Student: The target is an addiction module antidote protein from Pseudomonadota. Its site mixes aromatic rings with acidic side chains, across helices and an N-terminal loop. How does a nanobody cover the greasy parts without stranding charges away from water?

The target sequence is MTTKTTQFDVQAHLQTDEDCRLFLEAVFEDGGDDVSYIAQAIGEVVRARGMMQLARETGLSRESLYRALSAEGNPSFATVLKVMHALGMQLTPTAA

The starting nanobody is EVQLVESGGGLVQAGGSLRLSCVASGITGRIPQMAWYRQPPGNERDWVATIPFVLASYADSVKGRFTVSRDNAKNTLYLQMNSLEPEDTATYYCWDKDHDIWGQGTLVTVSS

A model of the two together, with the target as the first chain:
């Protein structure tokens, strides 16, 4: 029997590439300039896709990737671009 | 430090509606992962709804009747409860998953 707290799992909502894309679109729209919030959301997607694979594809150690995408992280823009490209996504400016 | 304060509980007749609020303080940004739980009299705390980041999910017993939402400008988590039933009677708590912090609770009593 699972505990009732185990139903609280963002990973259950990140099952497909489309789920992950829509999730990040909504987070970027909601997040404003809250770096920690947005970084943690990207971190959830990286966990769903595979931390070791994303570390390999970005050229970062697994520990560096985890740290960059944590609540305490302040990832460089280069790191954000590498992670997004490894997830099969690109950042595109849009009008407000 | 993060502190959570629930409000909006009270006495309501079956079929009625109530909106609970959970105001977070002691934080400069958004709390990414929050949830609502409830503790019926004489029972354990049960999961009600979760809103990690922008996603919402619900216990089967409240699906379709309860809606969780946020107001990021006020750093407030809401629980809209519609079509209330006597079994919804409980003390309702909000929870910050990452800091493992609970509010004090707000009592909801649904009379028949």
């Amino acid at each position: 029997m699972t505990t009732k707290t185990t139903q609280f799992d963002v990973q259950a909502h990140l099952q497909t590439d489309e789920d992950c894309r829509l999730f990040l679109e909504a987070v970027f729209e909601d997040g404003g300039d809250d770096v920690s919030y947005i970084a943690q959301a990207i971190g959830e997607v990286v966990r769903a896709r595979g931390m070791m694979q994303l570390a390999r594809e970005t050229g970062l150690s697994r520990e560096s990737l985890y740290r960059a995408l944590s609540a305490e992280g302040n990832p460089s823009f280069a790191t954000v671009l590498k992670v997004m490209h490894a997830l099969g996504m690109q950042l595109t400016p849009t009008a407000a | 430090e993060v502190q959570l304060v629930e409000s909006g509980g009270g006495l309501v007749q079956a079929g009625g509606s109530l909106r609970l609020s959970c105001v977070a303080s002691g934080i400069t940004g958004r709390i990414p992962q929050m949830a609502w739980y409830r503790q019926p009299p004489g029972n354990e705390r049960d999961w009600v709804a979760t809103i990690p980041f922008v996603l919402a999910s619900y216990a089967d017993s409240v699906k379709g009747r309860f809606t969780v939402s946020r107001d990021n400008a006020k750093n407030t988590l809401y629980l809209q409860m519609n079509s209330l039933e006597p079994e919804d009677t409980a003390t309702y708590y909000c929870w910050d998953k990452d800091h493992d912090i609970w509010g004090q609770g707000t009592l909801v009593t649904v009379s028949s």

Tutor: Every structure and outcome here is a computed prediction, untested by experiment. Numbering runs sequentially along each chain, without an antibody scheme. Mutations are always in the binder, and the residues they touch are the target's.

Initially, the binder's CDR2 lays Pro52, Phe53, Val54 and Leu55 across a surface that includes target Phe8, Phe23 and Tyr37. Each step modifies the best design so far, the parent.

Student: The first changes arginine 30 to glutamine in CDR1. The arginine forms salt bridges with Asp30 and Asp34, hydrogen-bonds to the backbone of Asp30 and Gly31, and rests against Tyr37.

Tutor: That is predicted to be severely damaging. The variant has no reliable placement on the target, so its contacts cannot tell us why.

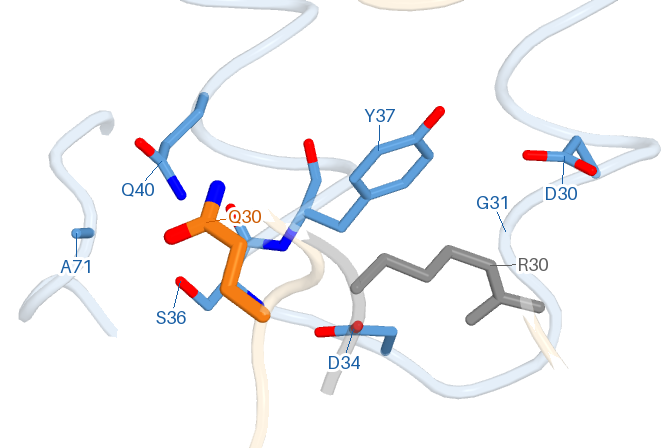
Arginine 30 to glutamine is overlaid on the parent's pose near target Asp30, Asp34 and Tyr37, with the old side chain gray, the new orange and target residues blue. Each close-up shows one of several predicted models, with close polar atoms joined by dashes; the discussion ignores those that don't recur across predictions.

Student: What about serine 57 to aspartate in CDR2? The serine only grazes His13.

Tutor: It ranks about level, and the parent stays. Asp57 hydrogen-bonds to His13, perhaps gaining only enough to repay the cost of shedding water.

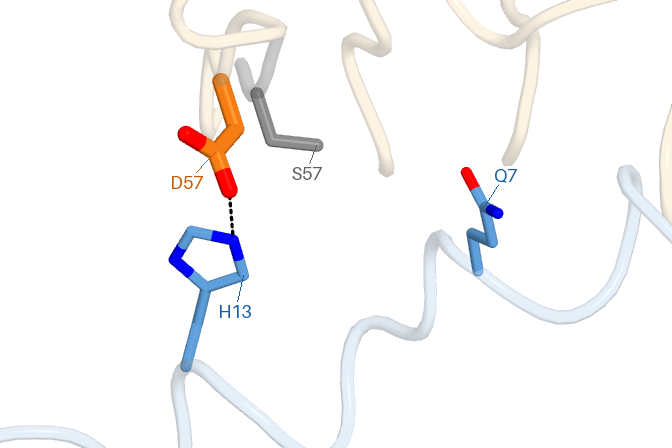
Serine 57 to aspartate is shown with target Gln7 and His13.

Student: Next come proline 52 to histidine and alanine 56 to leucine. The proline touches Phe8 and Val10, while the alanine has no consistent partner.

Tutor: The pair ranks far higher and becomes the parent. His52 keeps both contacts and adds a hydrogen bond to Glu44, while Leu56 brushes His13. Binder Leu55 now reaches Phe8, and binder Tyr37 bonds to the backbone of target Thr6. A ring that both packs and donates a hydrogen bond plausibly suits this mixed surface, though either mutation could be responsible.

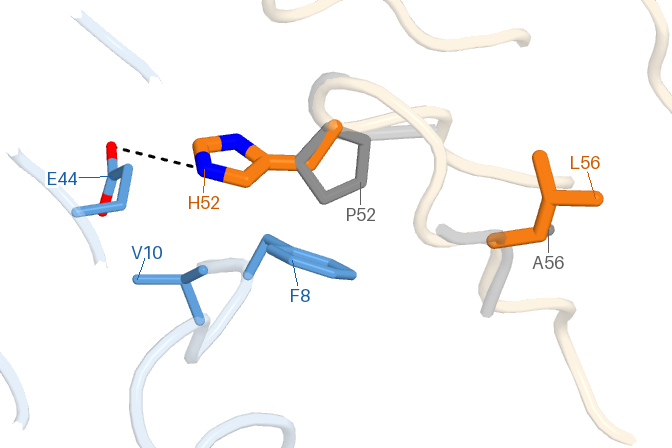
Proline 52 to histidine and alanine 56 to leucine are shown with target Phe8, Val10 and Glu44.

Student: And arginine 30 to threonine with valine 54 to aspartate? The arginine holds the backbone around Gly31, and the valine lies against Phe23, Ala26, Val27 and Asp30.

Tutor: This ranks far lower, with no dependable binding arrangement. A carboxylate probably fits poorly between hydrophobic residues and target Asp30, but the threonine may also contribute.

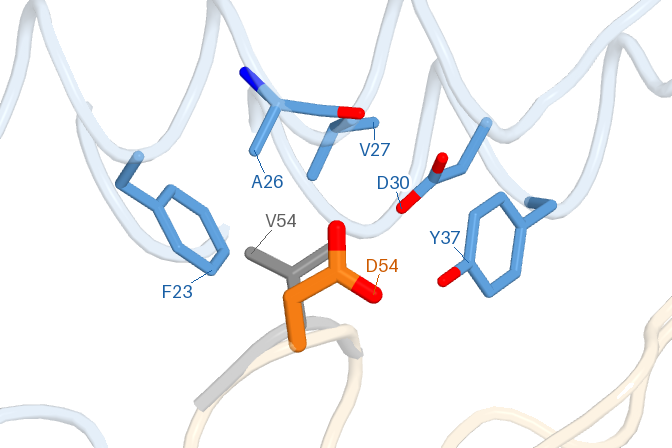
Valine 54 to aspartate is shown with target Phe23, Ala26, Val27 and Asp30.

Student: Then leucine 55 to asparagine, with lysine 97 to valine in CDR3. The leucine spans Phe8, His13 and Phe23, and the lysine skims Gln7.

Tutor: The combination is predicted to be damaging. Asn55 retains only His13, Val97 has no steady partner, and binder His52 loses its bond to Glu44. Giving up hydrophobic contact with both phenylalanines is a likely cost.

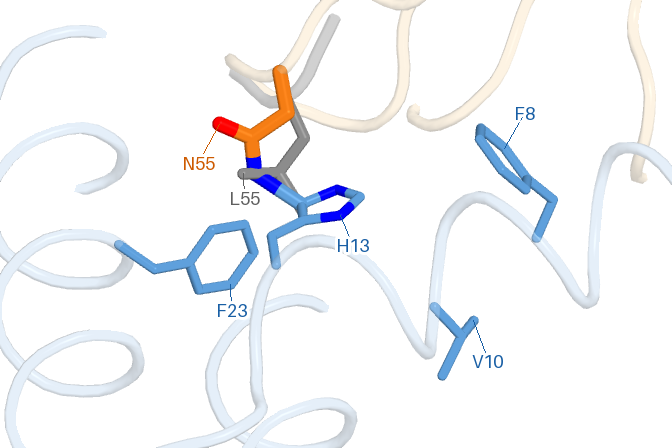
Leucine 55 to asparagine is shown with target Phe8, His13 and Phe23.

Student: What does threonine 50 to aspartate do? This CDR2 threonine sits against Phe8.

Tutor: It is predicted to be tolerated, without displacing the parent. Asp50 still meets Phe8, which suggests that this contact does not specifically need threonine.

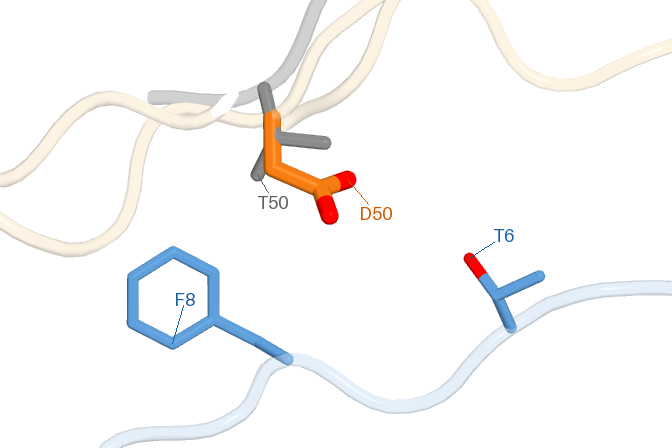
Threonine 50 to aspartate is shown with target Thr6 and Phe8.

Student: Now take arginine 30 to leucine and threonine 50 to glycine, replacing side chains that touch Gly31 and Tyr37 in one case and Phe8 in the other.

Tutor: The ranking hardly moves, so the parent remains. Gly50 leaves Phe8, while Leu30 keeps the Tyr37 contact and the main-chain bond to Asp34. The binder's framework Arg70 picks up a salt bridge to Asp30 and a hydrogen bond to target Tyr37, possibly compensating for the missing arginine.

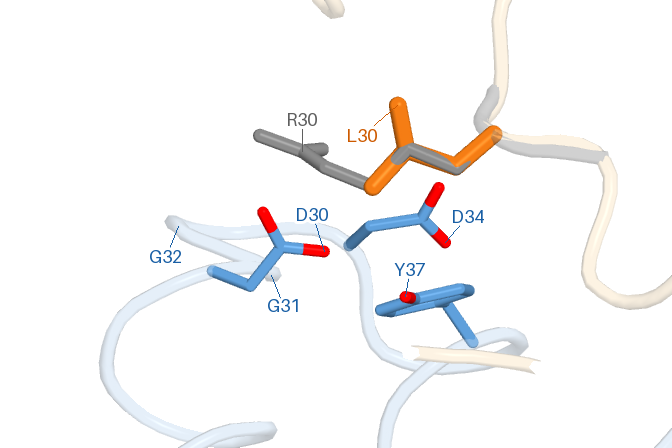
Arginine 30 to leucine is shown with target Asp30, Gly31, Asp34 and Tyr37.

Student: How about proline 32 to tyrosine in CDR1, plus histidine 52 to lysine? The proline touches Tyr37, and the histidine contacts Phe8, Val10 and Glu44.

Tutor: Together they rank far lower. Tyr32 adds a hydrogen bond to Gln40. Lys52 keeps the hydrophobic contacts but, despite its charge, makes no bond to Glu44. A flexible chain may substitute poorly for the ring, or the tyrosine may distort CDR1.

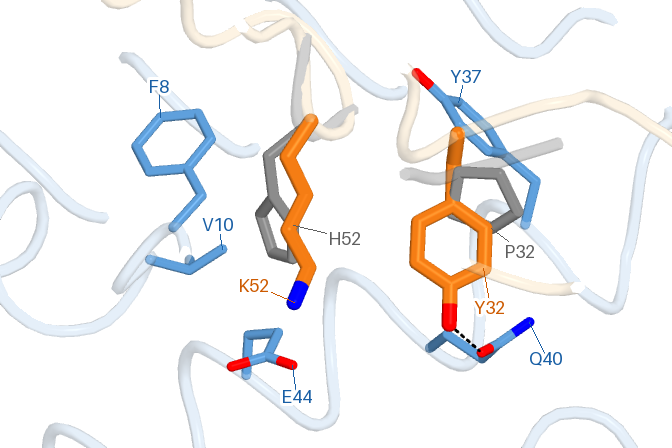
Histidine 52 to lysine and proline 32 to tyrosine are shown with target Phe8, Tyr37, Gln40 and Glu44.

Student: What happens with leucine 55 to arginine, amid Phe8, His13 and Phe23?

Tutor: It is predicted to be very damaging. Arg55 reaches both phenylalanines but loses His13, and binder His52 releases Glu44. The likely difficulty is burying a charge in a largely nonpolar patch.

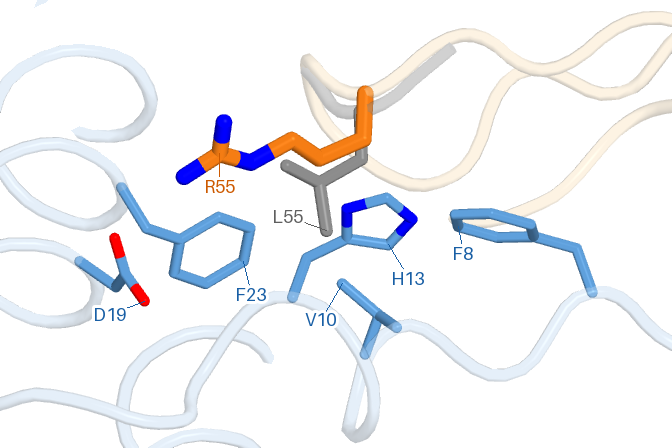
Leucine 55 to arginine is shown with target Phe8, His13, Asp19 and Phe23.

Student: And leucine 55 to isoleucine, starting from those same partners?

Tutor: That ranks lower. Ile55 holds His13 and Phe23 but misses Phe8, and the bond from binder His52 to Glu44 disappears. Shape seems to matter as well as hydrophobicity, since isoleucine branches closer to the backbone.

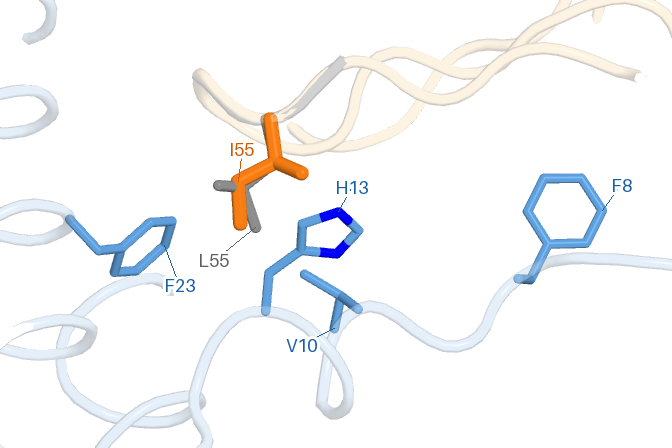
Leucine 55 to isoleucine is shown with target Phe8, His13 and Phe23.

Student: Next are glycine 29 to histidine and arginine 30 to valine. The glycine just brushes Asp34, and the arginine bonds to the backbone of Asp30 and Gly31.

Tutor: This step is predicted to be tolerated, but is not carried forward. His29 meets Ser36, Val30 keeps Tyr37 and the main-chain bond to Asp34, and binder Arg70 again engages Asp30 and Tyr37. Binder His52 loses its Glu44 bond here too, so neither that bond nor Arg30 appears indispensable.

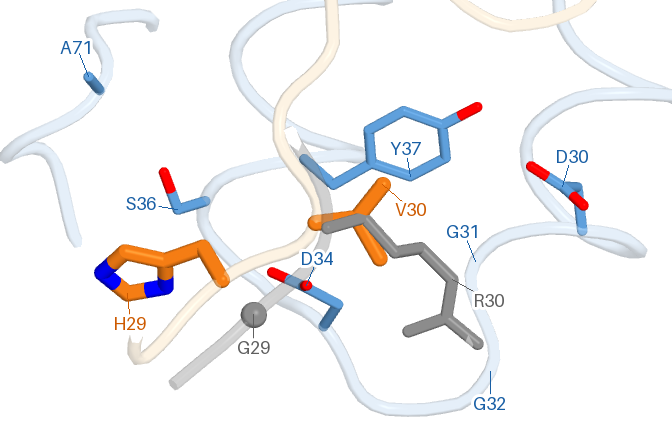
Arginine 30 to valine and glycine 29 to histidine are shown with target Asp34, Ser36 and Tyr37.

Student: What of glycine 29 to aspartate and proline 32 to isoleucine, which start beside Asp34 and Tyr37, respectively?

Tutor: The variant ranks lower. Ile32 adds contact with Gln40, but Asp29 finds no partner, and binder Arg30 loses its main-chain bond to Asp34 while gaining a salt bridge to Asp30. Repulsion from Asp34 or removal of the rigid proline could be shifting the loop.

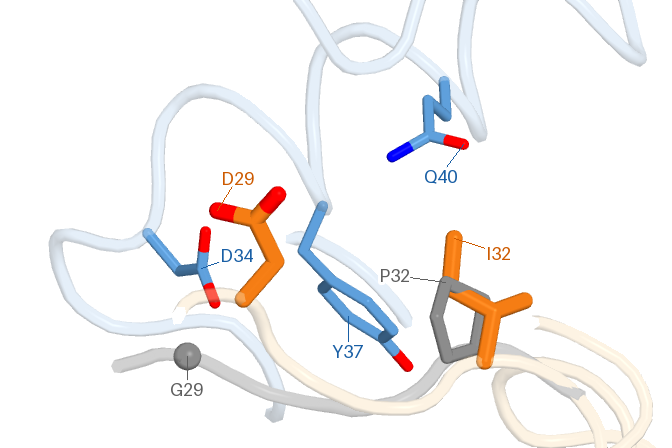
Proline 32 to isoleucine and glycine 29 to aspartate are shown with target Asp34, Tyr37 and Gln40.

Student: Then phenylalanine 53 to valine. The ring nestles among Phe23, Tyr37, Gln40, Ala41 and Glu44.

Tutor: This mutation is predicted to be strongly damaging. Val53 touches Phe23, Val27 and Tyr37 but no longer reaches Gln40, Ala41 or Glu44. It is probably too small to fill the space between the helices.

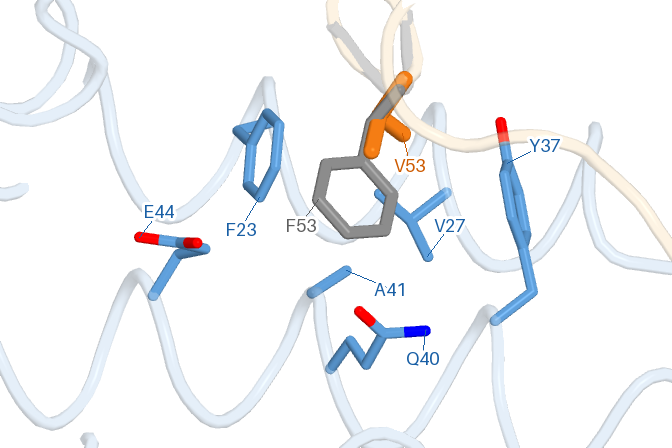
Phenylalanine 53 to valine is shown with target Phe23, Tyr37, Gln40, Ala41 and Glu44.

Student: How do arginine 30 to lysine and valine 54 to tyrosine fare? The old residues both meet Asp30, and the valine also covers Phe23, Ala26 and Val27.

Tutor: They rank far lower. Lys30 preserves the arginine's hydrogen bonds and Tyr54 loses only Asp30, yet the binder's framework Tyr37 and Trp47 let go of Thr5 and Thr6. The bulky tyrosine might tilt the binder, although its effect cannot be separated from the lysine's.

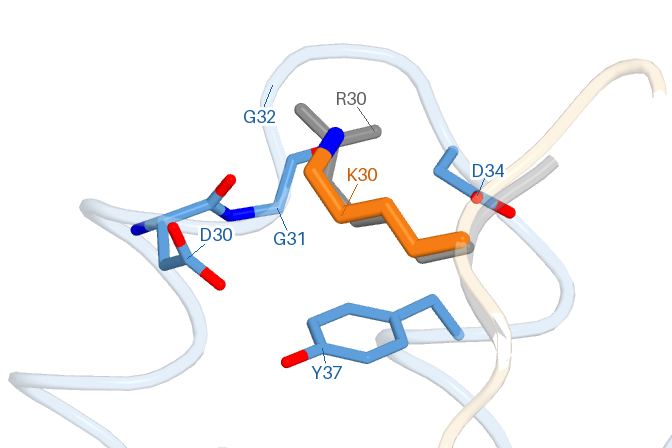
Arginine 30 to lysine is shown with target Asp30, Gly31, Asp34 and Tyr37.

Student: And leucine 56 to isoleucine with serine 57 to tyrosine? In this parent, the leucine grazes His13 and the serine touches Phe8.

Tutor: That pairing is predicted to be damaging. Ile56 has no stable contact, and Tyr57 covers Phe8 and His13, while binder Leu55 loses Phe8. The new ring may compete with Leu55 for the same surface.

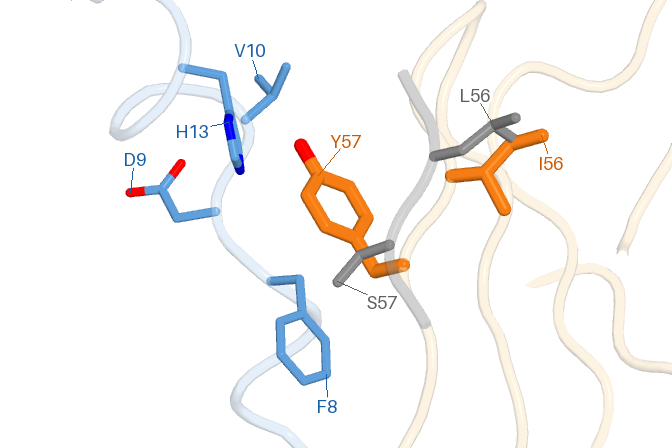
Serine 57 to tyrosine and leucine 56 to isoleucine are shown with target Phe8 and His13.

Student: What about valine 54 to threonine, where the valine meets Phe23, Ala26, Val27 and Asp30?

Tutor: It is predicted to be advantageous and gives the new parent. Thr54 keeps only Ala26, and binder His52 loses Val10, so the contacts do not explain the gain. Possibly a hydroxyl on a side chain of similar size is more comfortable beside Asp30.

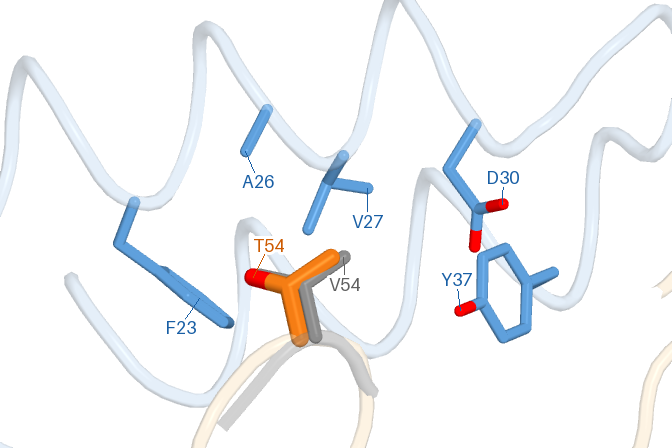
Valine 54 to threonine is shown with target Phe23, Ala26, Val27 and Asp30.

Student: Now arginine 30 to lysine with threonine 50 to asparagine. The arginine bonds to the backbone of Asp30 and touches Gly31 and Tyr37, and the threonine meets Phe8.

Tutor: This ranks far lower than the new parent. Lys30 bonds to the Gly31 backbone instead, Asn50 retains Phe8, and binder Tyr37 loses its bond to Thr6. These modest shifts do not readily explain the drop. Both Lys30 variants fare badly, but neither isolates the lysine.

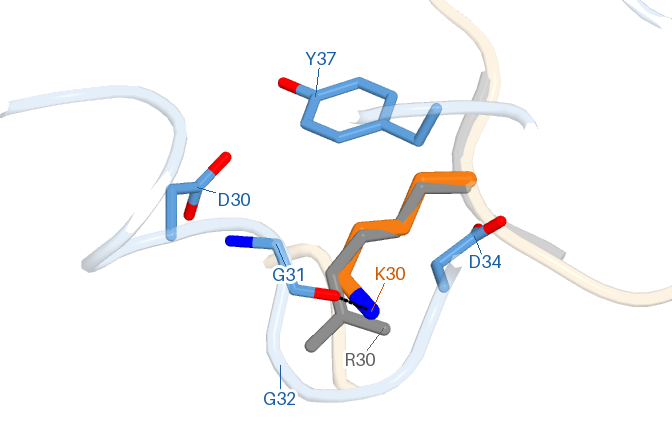
Arginine 30 to lysine is shown near target Asp30, Gly31 and Tyr37.

Student: And threonine 50 to alanine with threonine 54 to valine? They touch Phe8 and Ala26, respectively.

Tutor: The result ranks lower. Val54 regains its broader contacts, but Ala50 and binder Leu55 both lose Phe8, and binder His52 loses its Glu44 bond. Undoing the favorable threonine probably contributes, and uncovering Phe8 may too.

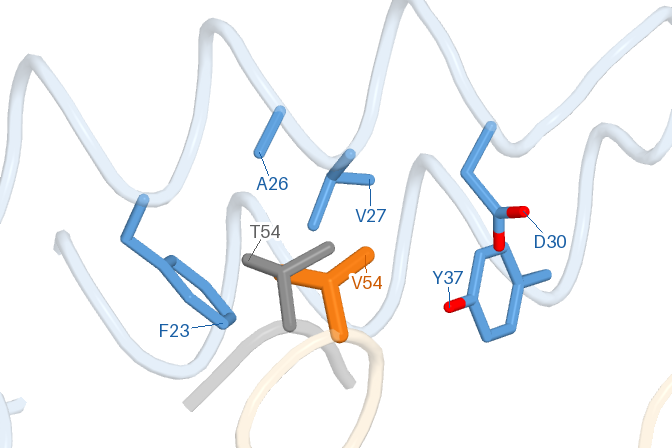
Threonine 54 to valine is shown with target Phe23, Ala26, Val27 and Asp30.

Student: Which design comes out best overall?

Tutor: The one carrying proline 52 to histidine, alanine 56 to leucine and valine 54 to threonine. It ranks far higher than the start, and its interface is predicted with confidence.

Its sequence is EVQLVESGGGLVQAGGSLRLSCVASGITGRIPQMAWYRQPPGNERDWVATIHFTLLSYADSVKGRFTVSRDNAKNTLYLQMNSLEPEDTATYYCWDKDHDIWGQGTLVTVSS

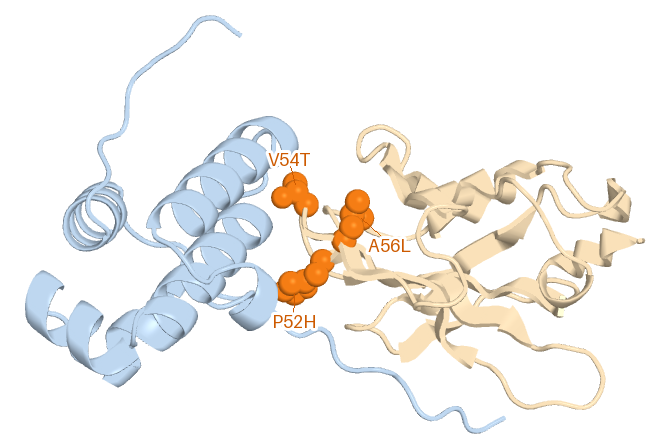
The whole final complex shows the target in pale blue and the binder in pale orange, with side chains that differ from the start as orange spheres.

Student: So what does this target want from a binder?

Tutor: The predictions favor an interface centered on CDR2, with a large aromatic residue at 53 between target Phe23 and Tyr37, and leucine at 55 spanning Phe8, His13 and Phe23. Alongside these, they favor a small polar threonine at 54, and histidine at 52 between Phe8 and Glu44, whose benefit is seen only together with Leu56. The binder's framework Tyr37 and Trp47 hold the target's N-terminal loop.

Binder position 50 allows some variety. At 30, arginine is retained, and leucine or valine is tolerated in paired mutations where binder Arg70 engages Asp30.

The predictions argue against shrinking 53, placing charge, polarity or earlier branching at 55, and putting glutamine at 30. Aspartate or tyrosine at 54 and lysine at 30 or 52 also look unfavorable, though only paired mutations support that. Additional contacts alone do not reliably raise a design's rank.